A leucine on a surface loop marks this site on elongation factor Tu from Oceanospirillales, with an open strand edge on one side and a tyrosine-bearing helix on the other.

Target: MKHPSGYTIEDVIETGKQRRAQFDFDKFQPDFMGLVFLNADRGWPITSGVRPAHQVTSDILTSGEQMFFENDILMPGESARAYIKLLAPEYYPKSLSVGKEINMNSGGRVIGKVTILELYNEILLVGS

Starting 94-residue minibinder: RRRRRRYRIVVQVDDDYIYIRVYELDDDDDDDDDGLHQVADIYIKRKSGNLDLLLKLAKRILEWIPTDDDGEIELIVEDDDEIKELLKELLEER

Predicted structure:
């Protein structure tokens, strides 16, 4: 499988490996841990450092950086856990809960979904 | 040889949403590919009061973009002069 720019799948794996190796939880300070599913119809995997829009409320989809800690890449049709840091959670408080399933989007289309597994930033917690 | 990072901020407005998409571009003549260089993506429903929220989120996106002497930011806003003016002010303030 080749990316349109000439990158190979092995180039993508190496990028993912490097980003995992550089990951520092205490510097990253994730807002939550989620189970990320990439739709099977996608033509290319994703790696740590990707910033899809997350549908945090009915009105707002906003970028969140995903850092996979069990995988170098996430292939279409597969799931993996990631630590996720949202852009500005103080502007959509009380929007998430453990078990909530939210869309992730790129380029104006849904590319997958994220299920909240552990929520670290309490500002985001519904009913707190 | 030094590579200059260029960014393109595209704002699109449709009946339902205001979209802000940020792309990182190489200095080379690479074609735009779906999702390859997208670094941020925000969609906010068009409702009273959401413009202030949009500007706050846009400001946080701009903090993700490096501000060095060689960086360039191109702003493209479709069909909304008020949003264009507000975003220009944000860019000048950073």
């Amino acid at each position: 499988m080749k990316h349109p720019s000439g990158y190979t799948i092995e180039d993508v794996i190496e990028t993912g490996k490097q980003r995992r190796a550089q990951f520092d939880f205490d510097k990253f300070q994730p807002d939550f841990m989620g189970l990320v599913f990439l739709n099977a119809d996608r033509g290319w995997p994703i790696t740590s450092g990707v910033r899809p829009a997350h549908q945090v409320t009915s009105d707002i989809l906003t970028s969140g950086e995903q850092m996979f800690f069990e995988n170098d890449i996430l292939m279409p049709g597969e799931s993996a856990r990631a630590y996720i840091k949202l852009l500005a959670p103080e502007y959509y408080p009380k929007s998430l809960s453990v078990g909530k399933e939210i869309n992730m989007n790129s380029g104006g289309r849904v590319i997958g979904k994220v299920t909240i597994l552990e929520l670290y930033n309490e500002i985001l917690l519904v009913g707190s | 040889r030094r590579r200059r990072r260029r960014y393109r901020i595209v704002v699109q407005v449709d009946d339902d949403y205001i979209y802000i998409r940020v792309y990182e571009l190489d200095d080379d003549d690479d074609d735009d590919d779906d999702g390859l260089h997208q670094v941020a993506d925000i969609y906010i429903k068009r409702k009273s009061g959401n413009l202030d929220l949009l500007l706050k989120l846009a400001k946080r996106i701009l903090e993700w973009i490096p501000t060095d002497d060689d960086g360039e930011i191109e702003l493209i806003v479709e069909d909304d002069d008020e949003i264009k003016e507000l975003l220009k002010e944000l860019l000048e303030e950073r």

The binder's third strand paired with target D59, L61 and S63, while its helix covered that leucine, L87, and target Y91. All structures and binding outcomes here were computed, and none was measured.

## Mutant 1: H37Y

Binder H37, in a loop, had no stable target contact. The mutant's predicted grip was no tighter or looser than before. Tyrosine found no partner either, which probably explains the indifference.

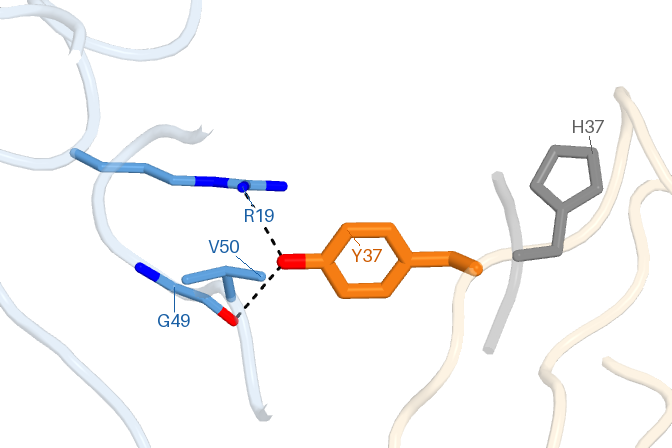
H37Y near target R19, G49 and V50, with the old side chain gray, the new one orange and target residues blue. These views use one predicted model apiece and draw its polar contacts as dashes; the discussion ignores those that don't recur across predictions.

## Mutant 2: G35L

Binder G35, in the same loop, only grazed target S106. G35L was predicted to leave the binder better able to bind. Leucine settled against target V50 and P52, likely burying nonpolar surface that glycine could not cover. The mutation was carried forward.

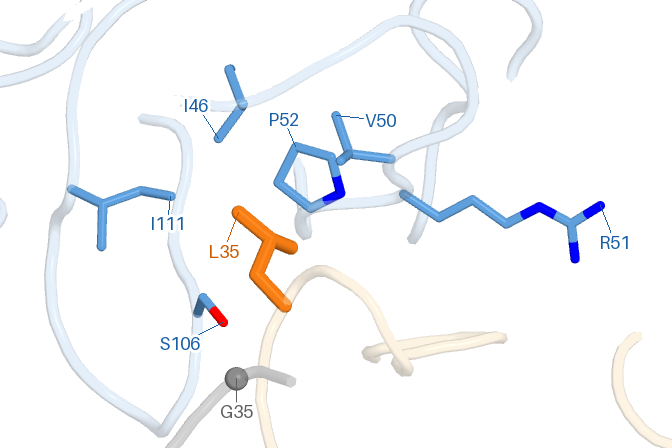
G35L with target V50, P52 and S106.

## Mutant 3: I42V, Y43K

On the binder's pairing strand, I42 touched target L87, while Y43 lay against A53, L61, N105 and G108 and hydrogen-bonded to the G107 and G108 backbone. Binding was expected to stay level with the best design so far. V42 met target T62, and K43 retained only the packing and backbone pairing with L61, suggesting the ring was dispensable. Neither was kept.

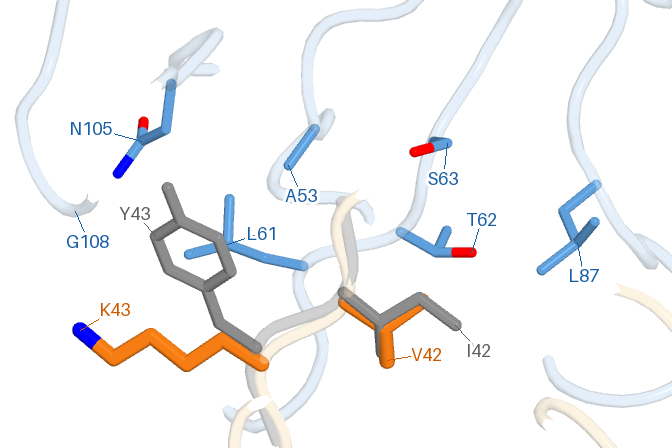
Y43K and I42V with target L61, T62, L87 and G108.

## Mutant 4: I42V, L53M, L57V

Binder I42 and helix residue L57 touched target L87, and L53 rested on target I60 and Y91. Incorporating these mutations reduced predicted affinity. V42 faced T62, M53 kept only Y91, and V57 scarcely reached L87. Thinner coverage of this hydrophobic patch was a plausible cause.

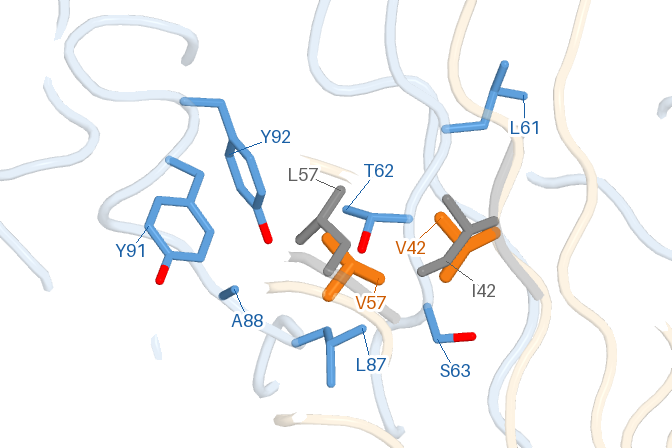
I42V and L57V with target T62, L87 and Y91.

## Mutant 5: Y17F, D34N

Binder Y17, on the second strand, touched target L61, and loop residue D34 hydrogen-bonded to target H3. With both introduced, modelled affinity held steady. F17 only brushed the target and N34 touched H3 without the bond, so the lost interactions seemed minor in this pose. Neither was kept.

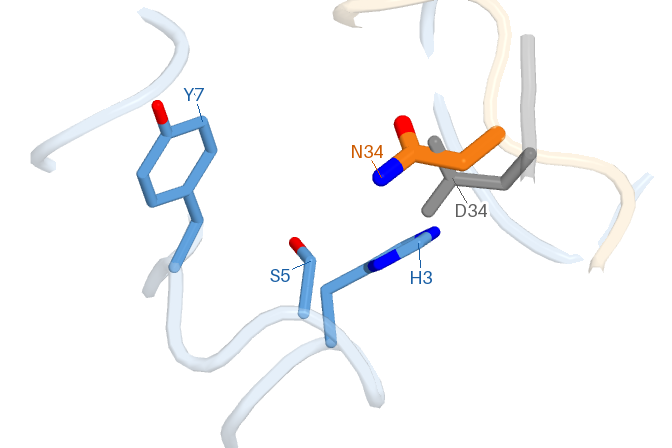
D34N with target H3, S5 and Y7.

## Mutant 6: V39A, K47E, N50D

Binder V39 made a backbone hydrogen bond to target R51, K47 formed a salt bridge with target D59, and N50 grazed D59. The prediction was a loss in affinity. A39 lost the bond, and E47 and D50 had no lasting contacts. Acids near D59 may have been repelled, though no mutation was tested alone.

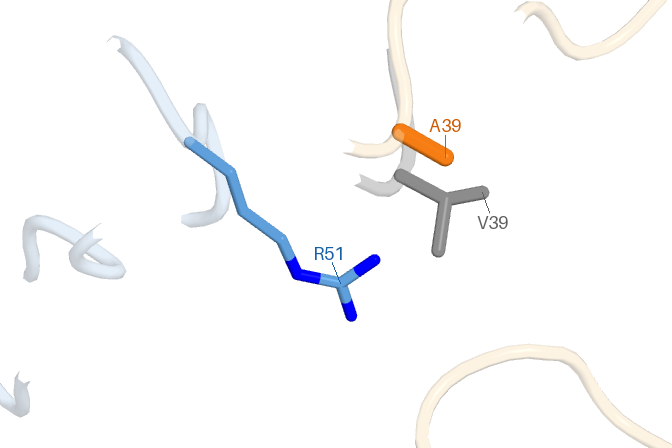
V39A with target R51.

## Mutant 7: D31N, D32E, L57I

In the binder's loop, D31 grazed target S5 and D32 had no partner, while helix residue L57 touched target L87. The modelled grip was about as tight as before. The loop positions stayed peripheral, and I57 only skimmed target T62, L87 and Y91. A new hydrogen bond from binder H37 to target Y7 may have compensated. None was kept.

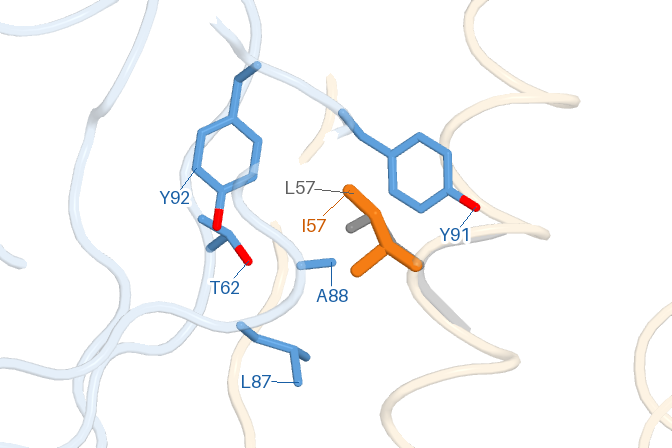
L57I with target T62, L87 and Y91.

## Mutant 8: D34S, K47R, R60L

Binder D34 bonded to target H3, K47 paired with target D59, and helix residue R60 lay over target L87 and A88, forming a salt bridge with E90. This mutant was predicted to be less able to bind. R47 preserved its salt bridge, but S34 and L60 made only glancing contacts. Since mutant 5 tolerated losing the H3 bond, the missing E90 pairing was the likelier cause.

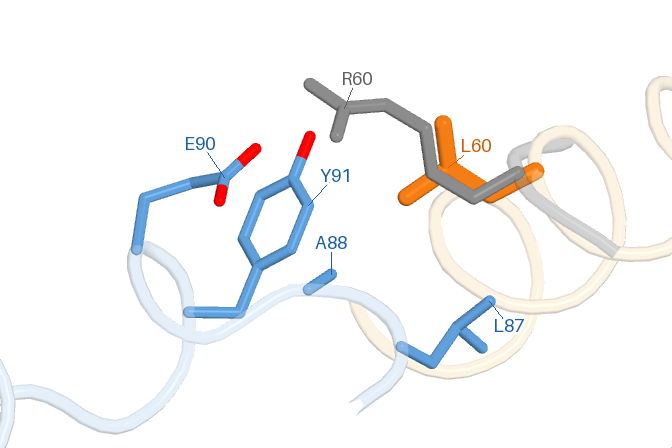
R60L with target L87, A88, E90 and Y91.

## Mutant 9: L36V

Binder loop residue L36 rested on target Y7. Binding was expected to decrease relative to the best design so far. Valine, probably too short, made no stable contact, and binder L57 also came off target L87.

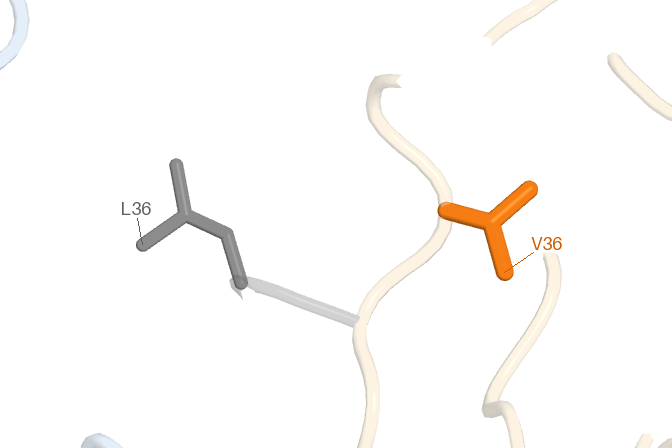
L36V, with the old binder laid onto the new pose and no target residue close enough to draw.

## Mutant 10: D29N, I42L

Binder loop residue D29 had no regular partner, and I42 touched target L87. Incorporating both boosted predicted affinity. N29 reached target S5, and L42 lay against T62. Valine had also met T62 without a gain, so leucine's shape or the new loop contact may have mattered. Both were carried forward.

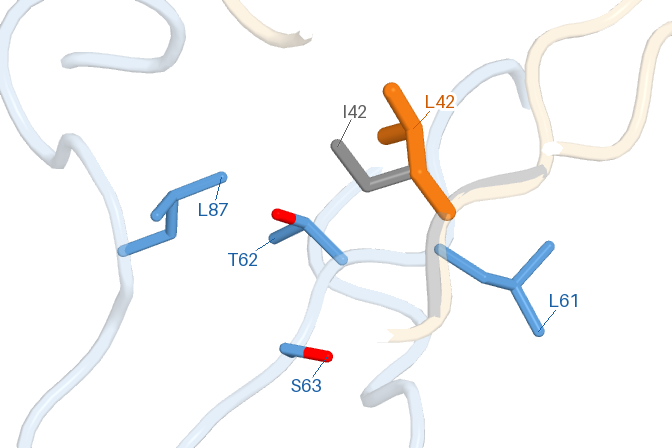
I42L with target L61, T62, S63 and L87.

## Mutant 11: L35V

Binder L35 covered target V50 and P52. With valine introduced, computed affinity fell. V35 no longer held the target, and binder H37 and L57 lost their contacts with target Y7 and L87. The patch apparently needed more reach than valine offered.

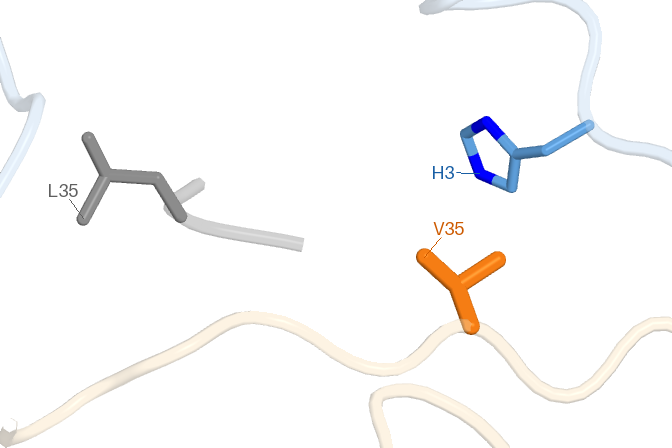
L35V with target H3, the old binder laid onto the new pose.

## Mutant 12: Y43K, K45P, I61T

Binder Y43 spanned target A53, L61, N105 and G108, K45 paired backbones with target D59, and helix residue I61 touched target L87. The prediction was a gain in affinity, and the pose shifted. K43 stayed paired with L61, and T61 stayed on L87. P45, lacking an amide hydrogen, gave up the backbone pairing but nestled against target D59 and I60.

Binder Y17 gained a hydrogen bond to D59 and L35 reached target S106, although bonds from binder Q38 to S106 and V39 to target R51 disappeared. The new seating may explain the gain, which could not be assigned to one mutation. All three were carried forward.

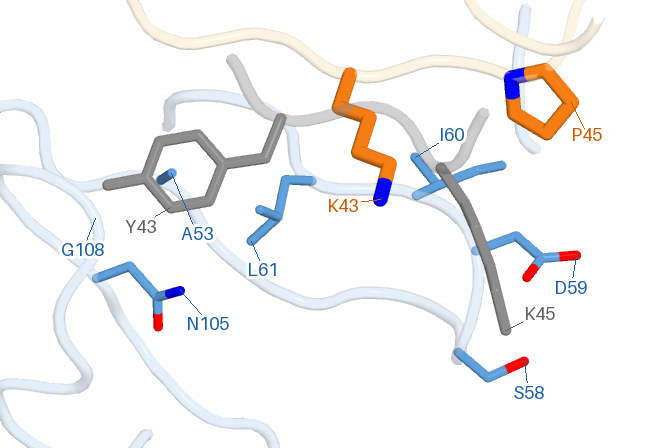
Y43K and K45P with target D59, I60, L61 and G108.

## Mutant 13: D27N, L36K

Binder loop residue D27 had no stable contact, and L36 now touched target H3. The predicted grip was essentially unchanged. N27 stayed free, while K36 lay against target Y7, its long chain perhaps supplying the reach that valine had lacked. Neither was kept.

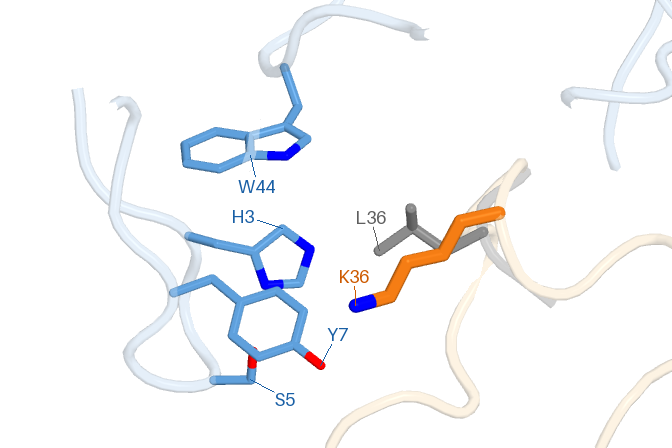
L36K with target H3, S5, Y7 and W44.

## Mutant 14: L53M, L57I

Both binder leucines now rested on target Y91. The pair was predicted to leave the binder less able to bind. The replacements still touched Y91, but binder Y17 lost target D59 and L36 lost target H3. A subtly altered helix fit may have disturbed these distant contacts.

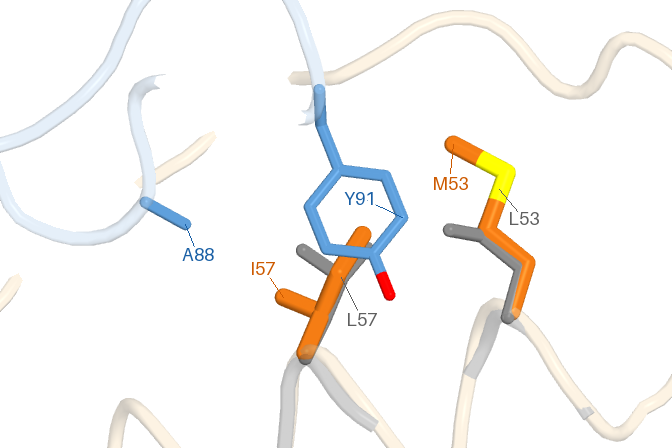
L57I and L53M with target A88 and Y91.

## Mutant 15: D31M, T61F

Binder D31 had no stable partner, and T61 touched target L87. Binding was expected to drop far below the best design so far. M31 reached target H3, which binder L36 lost, and F61 still touched L87. The ring may have crowded the interface, but the contacts did not explain so large a fall.

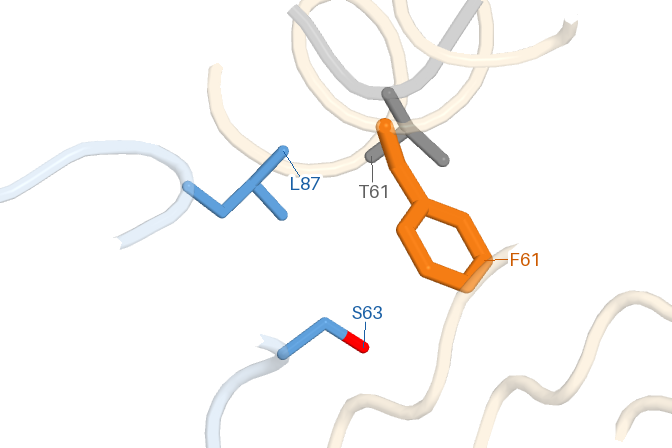
T61F with target S63 and L87.

## Mutant 16: L42V, L57I, T67E

Binder L42 touched target T62, L57 touched target Y91, and loop residue T67 had no partner. Incorporating these reduced modelled affinity. E67 stayed free, V42 and I57 made only faint contacts, and binder P45 and T61 slipped off target I60 and L87. The two beta-branched replacements probably filled the interface less well.

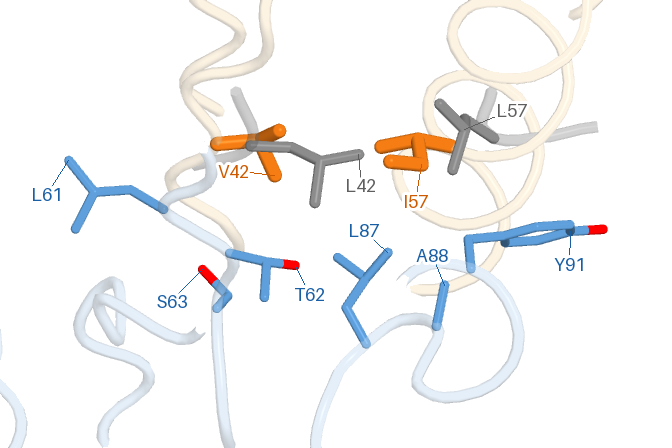
L42V and L57I with target T62, L87 and Y91.

## Mutant 17: L35M, V39E, L42A

Binder L35 covered target V50, P52 and S106, V39 grazed R51 and S63, and L42 met T62. With all three introduced, predicted affinity fell sharply. The complex could not be modelled reliably, so the new contacts were unknown. Altering two packing leucines while adding a charge may have been too disruptive.

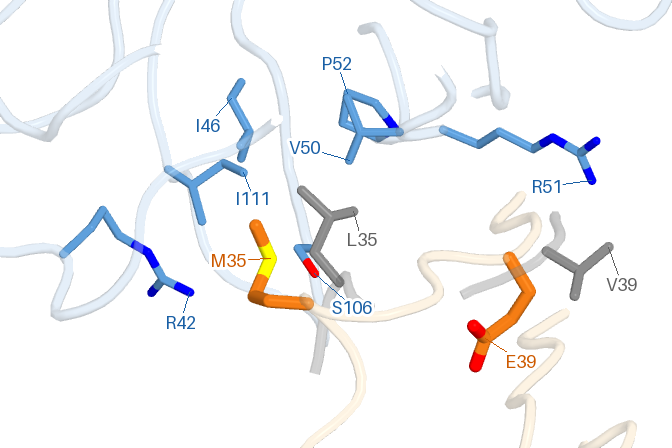
L35M and V39E with target V50, R51, P52 and S106.

## Mutant 18: R60N

Binder R60 lay on target A88 and formed a salt bridge with E90. The prediction was a loss in affinity. N60 kept A88 and hydrogen-bonded to E90, but binder Y17 and T61 lost target D59 and L87. A short neutral side chain seemed a poor substitute for the charge pair, consistent with mutant 8.

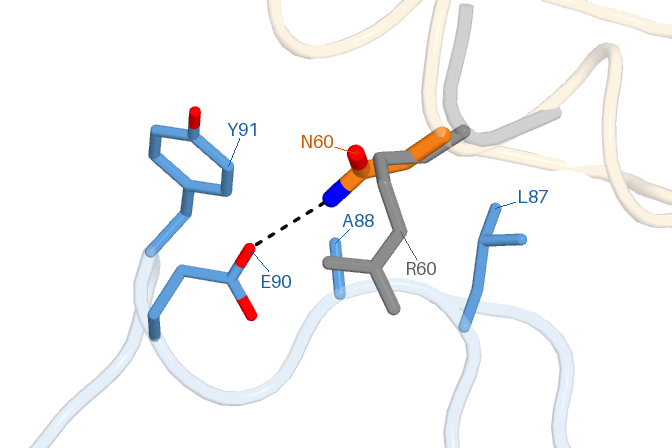
R60N with target L87, A88, E90 and Y91.

## What the predictions favored

The best design was mutant 12, carrying D29N, G35L, I42L, Y43K, K45P and I61T, and was predicted to bind far better than the start.

Final sequence: RRRRRRYRIVVQVDDDYIYIRVYELDDDNDDDDDLLHQVADLKIPRKSGNLDLLLKLAKRTLEWIPTDDDGEIELIVEDDDEIKELLKELLEER

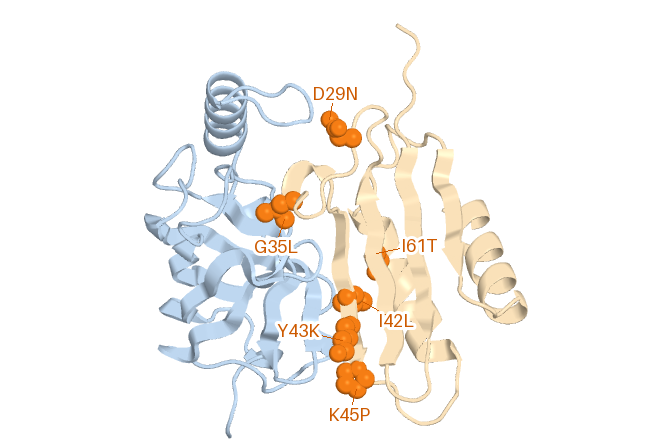
The final complex, with the target pale blue, the binder pale orange and side chains that differ from the start as orange spheres.

The predictions favored a binder strand whose positions 41 and 43 paired backbones with target S63 and L61, with leucine at 42 against T62. Binder 43 did not need a ring, and proline at 45 suited the shifted pose, where binder Y17 bonded to target D59.

On the binder helix, they favored leucines at 53 and 57 against target Y91, arginine at 60 for target E90, and a modest side chain at 61 beside target L87. Binder W64, never varied, covered target R51, S63, G64, L86 and L87. In the binder loop, leucine at 35 over target V50 and P52 was the clearest single gain, and 36 appeared to need length.

The changes to avoid were valine at binder 35 or 36 and loss of the positive charge at 60. On the weaker evidence of combined mutations, the predictions also disfavored acids near target D59, methionine at binder 53, alanine at 42 and a bulky ring at 61.